User: What is the target?

Expert: It is TsaE, a tRNA threonylcarbamoyladenosine biosynthesis protein from Verrucomicrobiae.

User: Where does my 69-residue minibinder sit? Here are the sequences.

Target: MNGSFHAATEAEMIAVGRAFAARLKGGDVVALDGDLGAGKTHFCKGLAAGLGSDDEVTSPTFALVQEYRGGKWPVFHFDWYRLEDAGELLGIGWDDYLDEGGIILVEWSEKFPALLPPSTYVLAFRIQPDGVRHISLSRR

Starting binder: DEREEELRKKFTEAFRNGEFVDVSDFDFETLSIFRQALTEYVLKHPALEVTFDMFLAVSERDRELKAAA

Expert: Its second and third helices and their connecting loop cover the target helix spanning A11 to R23 and the neighboring strand, G3 to H6. All structures and binding effects here are computed, not measured, and may be mistaken.

User: Binder R35, in helix 2, pairs with target E12 and hydrogen-bonds to H6. Binder F52, in helix 3, nestles among target M1, F5, A19, F20, R23 and L137. In which direction does R35K/F52P push binding?

Expert: Sharply downward, the predictions say, with no reliable bound structure. Proline probably disrupts helix 3 while removing a large hydrophobic anchor, though the swaps aren't tested separately.

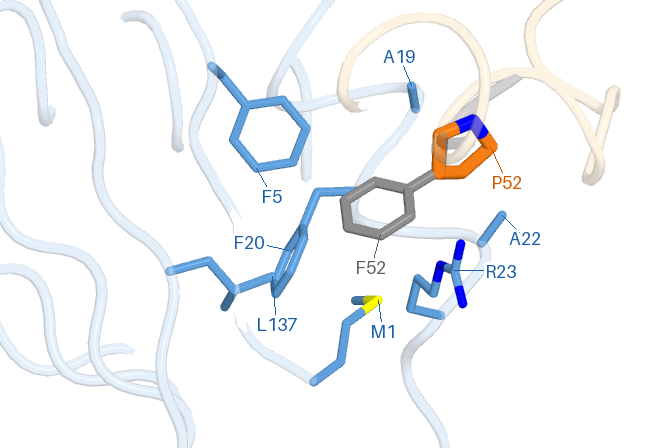
Binder swap F52P near target F5, A19, F20 and R23, with the old side chain gray, the new one orange and target residues blue. Throughout, dashed lines are the polar contacts of just the one model drawn; only those that persist from model to model count as bonds in the text.

User: In helix 3, E49 touches target A22 and salt-bridges to R23, while F55 covers target F5, A15, V16 and A19. Does E49I/F55V improve binding, or is it a liability?

Expert: It's a large predicted liability. I49 keeps its neighbors but cannot pair charges, V55 reaches only target F5 and V16, and binder S59 loses hydrogen bonds. The missing salt bridge and valine's poor fit in helices may both matter.

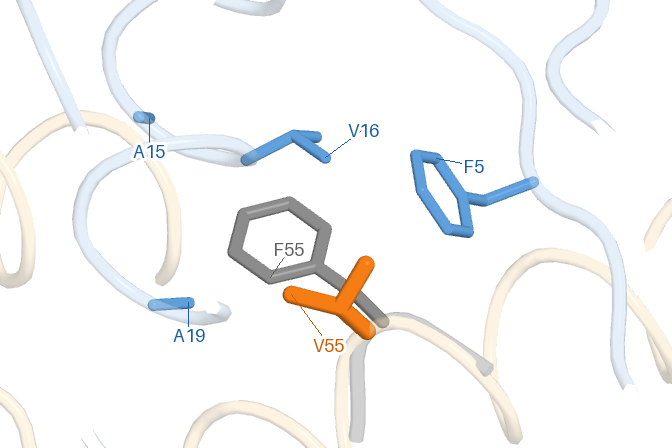
F55V beside target F5, A15, V16 and A19.

User: In the loop, A47 rests on target R18, and L48 grazes target A19 and A22. What is the expected effect of A47P/L48M?

Expert: It's expected to enhance binding, so this candidate becomes the current lead. P47 meets target G50, while M48 only brushes A22. Proline may stiffen the loop in a useful shape, but either swap could be responsible.

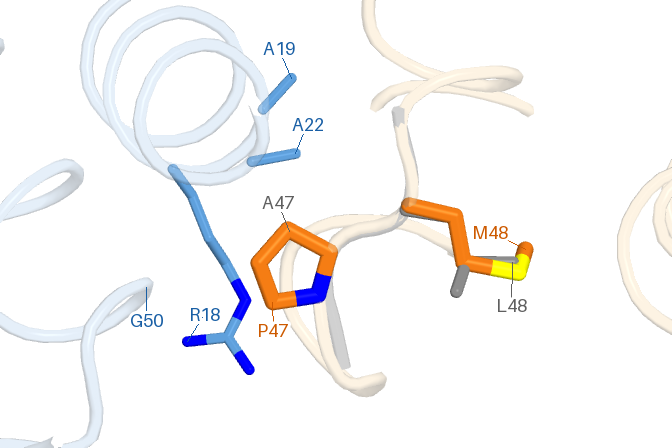
A47P/L48M near target R18, A19, A22 and G50.

User: In helix 2, V42 lies against target A15, R18 and A19, and L43 against target I14 and A15. Which way does V42L/L43V push binding?

Expert: Steeply downward in the prediction. L42 keeps a backbone hydrogen bond to target R18 but packs only on A15, and V43 loses I14 and A15. Side-chain shape seems to matter here, beyond being hydrophobic.

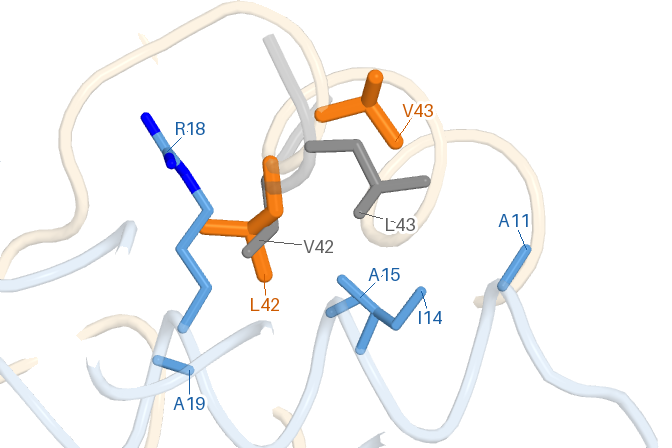
V42L/L43V facing target I14, A15, R18 and A19.

User: D53 salt-bridges to target R23, F55 spans the target's strand and helix, and L56 lines target G3, S4 and F5. Is D53E/F55V/L56F an improvement or a liability?

Expert: A predicted liability. F56 keeps the same neighbors, but E53 makes no lasting contact and V55 touches only target F5. The longer acid may be poorly placed for R23, and valine may again suit the helix badly.

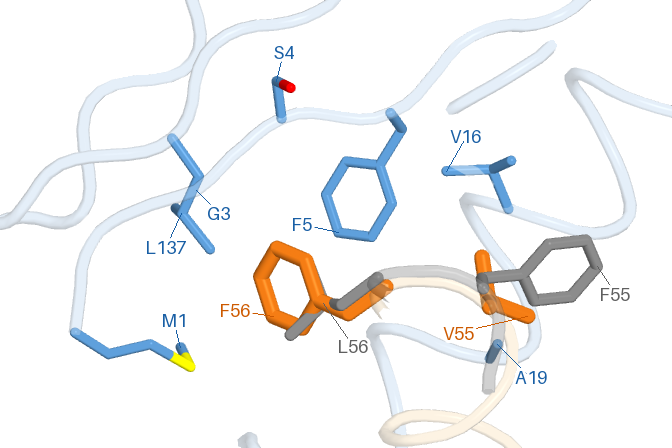
L56F and F55V around target G3, S4, F5 and V16.

User: R35 holds target E12 and the H6 backbone, F52 fills the hollow by target F5 and F20, and L56 lines the strand. What should I expect from R35K/F52L/L56M?

Expert: Stronger predicted binding, and this becomes the current lead. K35 preserves arginine's polar links, L52 keeps the hollow but loses target L137, and M56 touches G3 and F5. The contacts don't explain the gain, but lysine's tolerance here points to proline as the earlier problem.

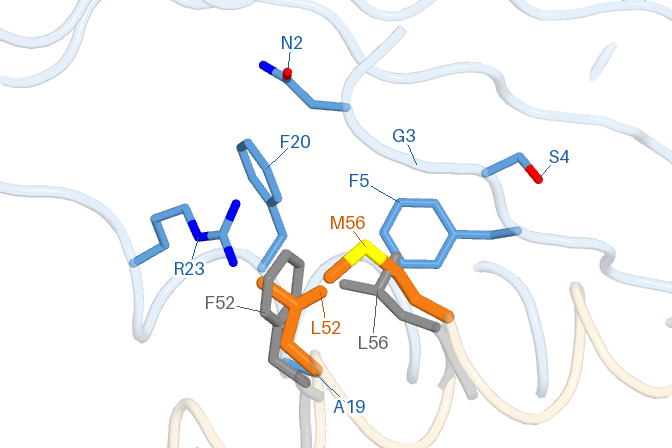
F52L and L56M beside target G3, F5, A19, F20 and R23.

User: D1 has no stable target contact, loop residue H45 makes a backbone hydrogen bond to target R18, and S59 in helix 3 hydrogen-bonds to target S4 and H6. Where does D1M/H45N/S59A send binding?

Expert: Downward, as modelled. M1 of the binder stays uninvolved and N45 keeps the backbone bond. A59 touches target F5 and H6 but has no hydroxyl to bond with the strand, which is the likeliest cost.

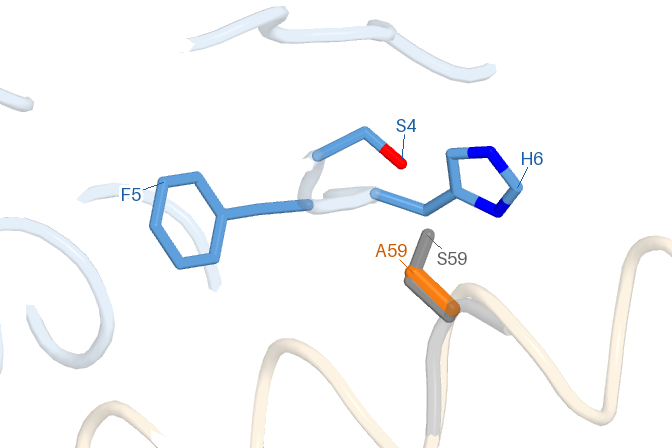
S59A against target S4, F5 and H6.

User: V42 sits on target A15, R18 and A19, and S59 bonds to the strand. Does V42W/S59N help or hurt?

Expert: It's predicted to hurt badly. N59 bonds extensively with target S4 and H6, but W42 loses valine's packing, and binder F55 leaves target F5. Tryptophan is probably too bulky for this close approach between helices.

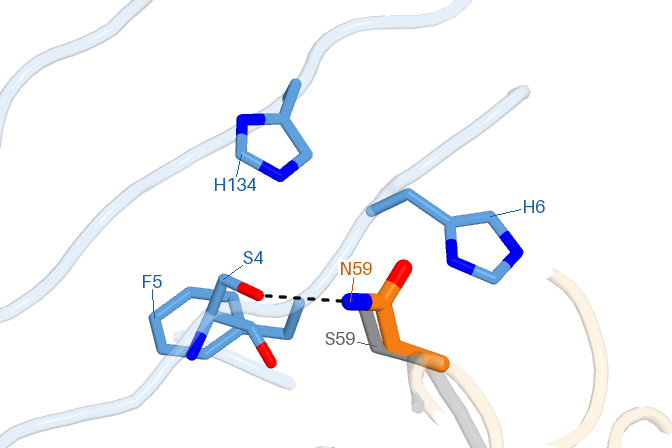
S59N beside target S4, F5 and H6.

User: Along helix 3, T51 skims target A19, F55 covers target F5, A15, V16 and A19, and D62 has no steady partner. What is the expected effect of T51H/F55L/D62E?

Expert: It's expected to enhance binding, and becomes the current lead. L55 touches only target F5, while H51 and E62 hardly engage. Elsewhere, binder K66 pairs with target D130, P47 reaches target A22, and S59 bonds to the target S4 backbone. The binder may settle better overall, though no swap can be singled out.

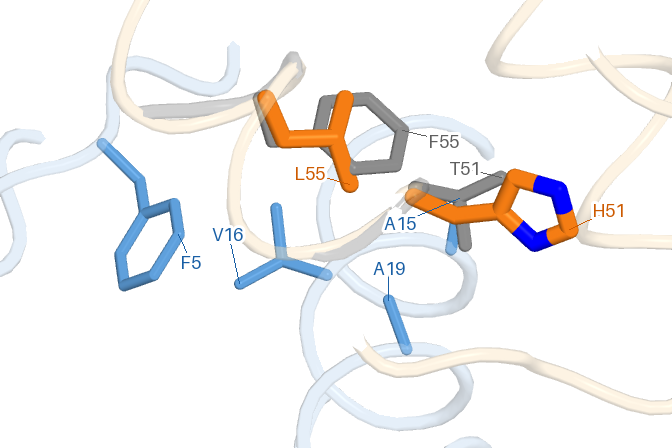
F55L and T51H near target F5, A15, V16 and A19.

User: L43 rests on target I14 and A15, and M48 brushes target A22. In which direction does L43K/M48Q push binding?

Expert: Far downward, by prediction. Q48 still brushes A22, but K43 only skims target A11, A15 and R18. Losing leucine's hydrophobic fit probably hurts, as may a positive charge near R18.

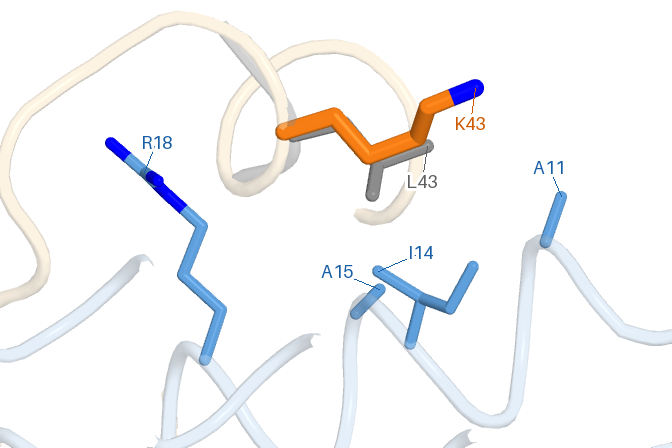
L43K near target A11, I14, A15 and R18.

User: L43 covers that same patch, loop residue P46 grazes target R18, and E49 pairs with target R23. Does L43A/P46N/E49A improve binding, or is it a liability?

Expert: It's a predicted liability. A43 falls short of target I14 and A15, N46 makes no steady contact, and A49 touches R23 without a salt bridge. Lost packing and lost charge pairing plausibly add up.

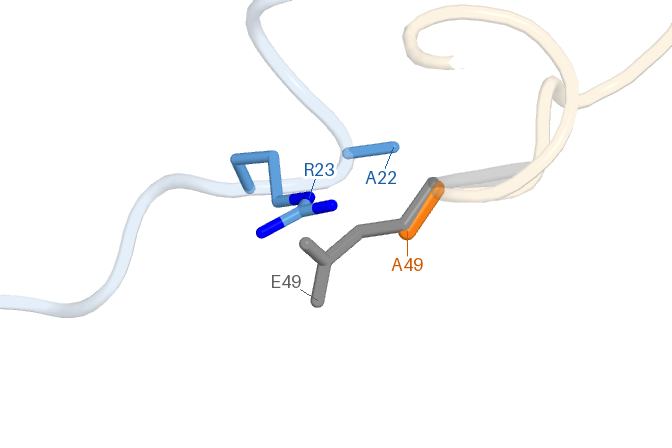
E49A beside target A22 and R23.

User: E2 in helix 1 has no regular target contact, L52 sits among target F5, A19, F20 and R23, and S59 bonds to the strand. What is expected of E2T/L52H/S59G?

Expert: Greatly diminished binding is expected, and no dependable bound arrangement emerges. Histidine is probably too polar for the hollow, while glycine removes the hydroxyl and may loosen helix 3.

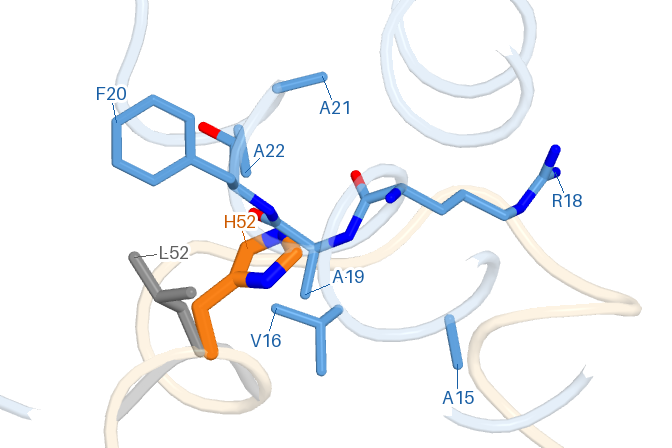
L52H, overlaid on the earlier design's pose, near target A19, F20 and A22.

User: V42 contacts target A15, R18 and A19, M48 grazes target A22, and L55 leans on target F5. Which way does V42A/M48K/L55R move binding?

Expert: Strongly downward in the model. A42 retains just its backbone bond, and K48 still grazes A22. R55 reaches target F5, A15 and V16, but brings a charge onto a nonpolar surface. That and the lost valine packing are plausible causes.

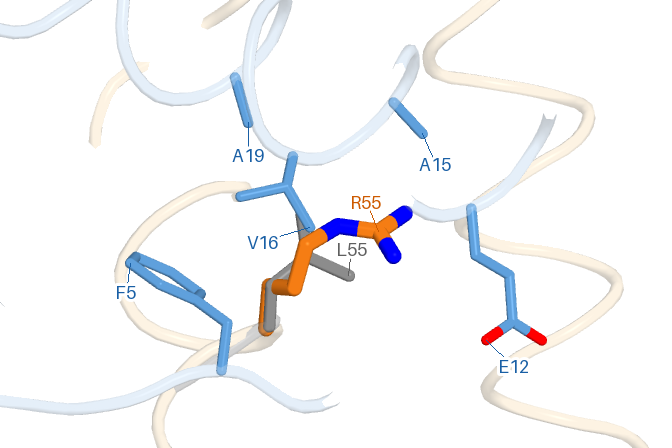
L55R among target F5, A15, V16 and A19.

User: R8 in helix 1 has no steady target contact, P46 skims target R18, and L55 touches target F5. Is R8M/P46E/L55F an improvement or a liability?

Expert: Neither; it's predicted to be about neutral, so the current lead stays. M8 remains uninvolved, E46 pairs with target K72, and F55 regains target A15, V16 and A19. Extra contacts evidently need not bring a better prediction.

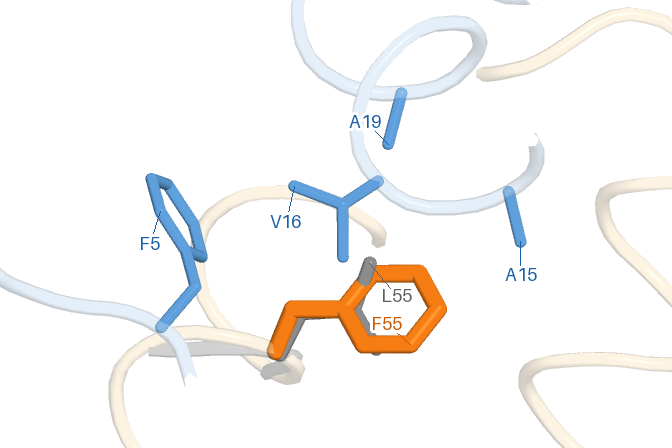
L55F facing target F5, A15, V16 and A19.

User: L55 and M56 both touch target F5, while R63, further along helix 3, has no lasting partner. What is the expected effect of L55F/M56L/R63E?

Expert: It's expected to have essentially no effect, and isn't carried forward. F55 and L56 cover more of the target and E63 hydrogen-bonds to its H6, but binder K66 loses target D130. These changes may cancel out.

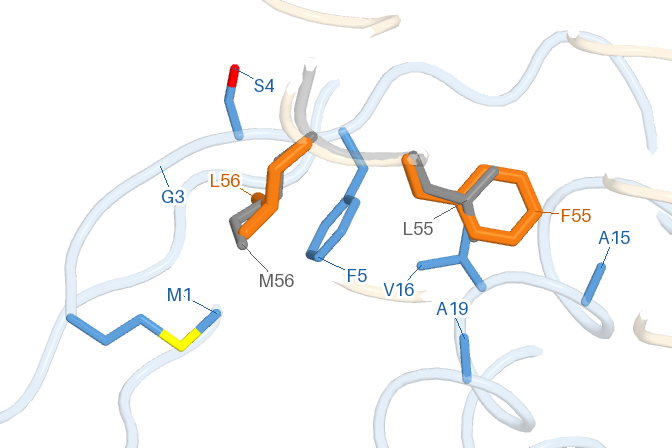
L55F and M56L along target G3, S4, F5, A15 and V16.

User: K35 holds target E12 and H6, M48 brushes target A22, and L52 occupies the hollow. In which direction does K35R/M48T/L52R push binding?

Expert: Sharply downward, with no trustworthy complex predicted. The starting binder accommodates R35, so suspicion falls mainly on R52, which would bury a positive charge beside target F20 and R23.

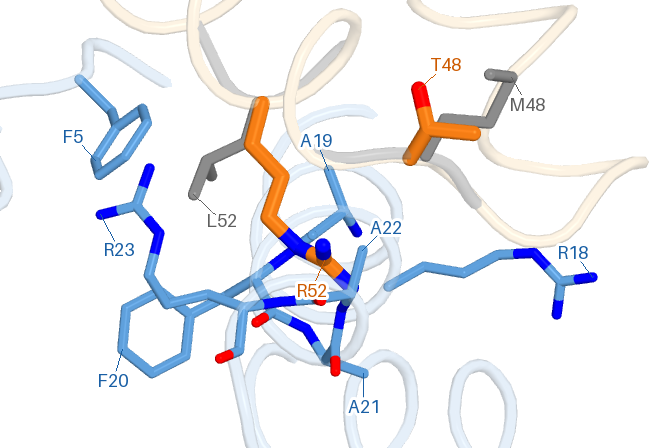
L52R and M48T, overlaid on the earlier design's pose, near target F5, F20, A22 and R23.

User: L43 lies on target I14 and A15, E49 pairs with target R23, and L52 sits by target F5 and F20. Does L43N/E49Y/L52K improve binding, or is it a liability?

Expert: It's a severe predicted liability, again without a credible bound structure. Hydrophobic anchors turn polar or charged and the acid facing R23 disappears, so any of these swaps could contribute.

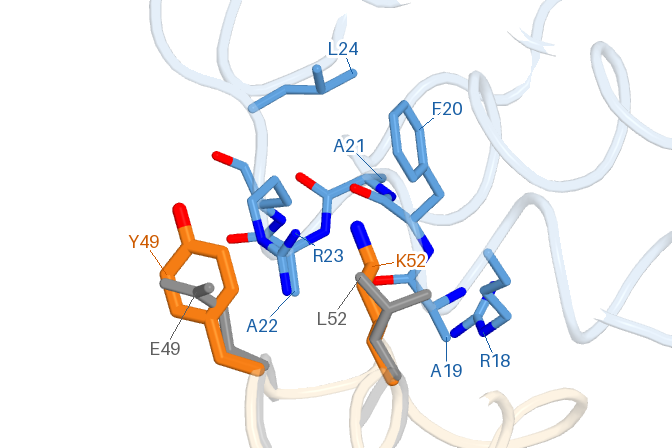
L52K and E49Y, overlaid on the earlier design's pose, near target A19, F20, A22 and R23.

User: Which design comes out best overall?

Expert: The one carrying R35K/A47P/L48M/T51H/F52L/F55L/L56M/D62E. It has a confidently modelled interface and is predicted to bind far better than the start.

Its sequence: DEREEELRKKFTEAFRNGEFVDVSDFDFETLSIFKQALTEYVLKHPPMEVHLDMLMAVSERERELKAAA

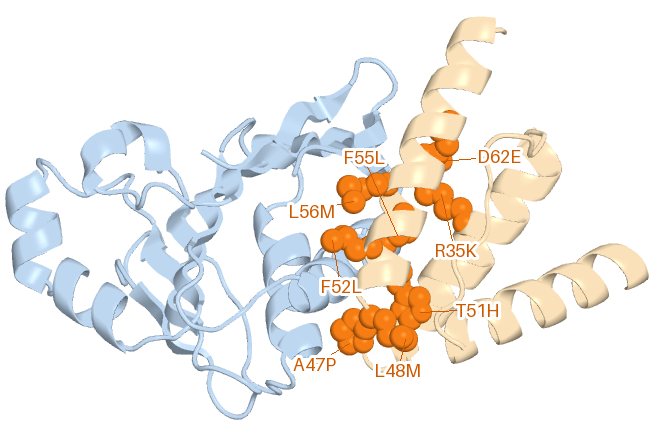
The whole final complex, with the target pale blue, the binder pale orange and side chains that differ from the start as orange spheres.

User: What does this target want from a binder?

Expert: The predictions favor a close hydrophobic fit edged with polar links, though swaps come in groups, so individual roles are inferred. On the binder, that means valine at 42 and leucine at 43 against the target helix, and leucine or phenylalanine at 52 in the hollow by target F5 and F20. Over target F5, position 55 accepts leucine or phenylalanine, and 56 methionine or leucine. The best loop carries P47.

Around that core, the predictions favor a positive residue at binder 35 for target E12, binder E49 and D53 for target R23, and a small hydroxyl at binder 59 for the strand. They argue against proline, polar or charged residues at 52, resizing 42, shortening 43 or making it polar, valine or arginine at 55, and removing the acid at 49.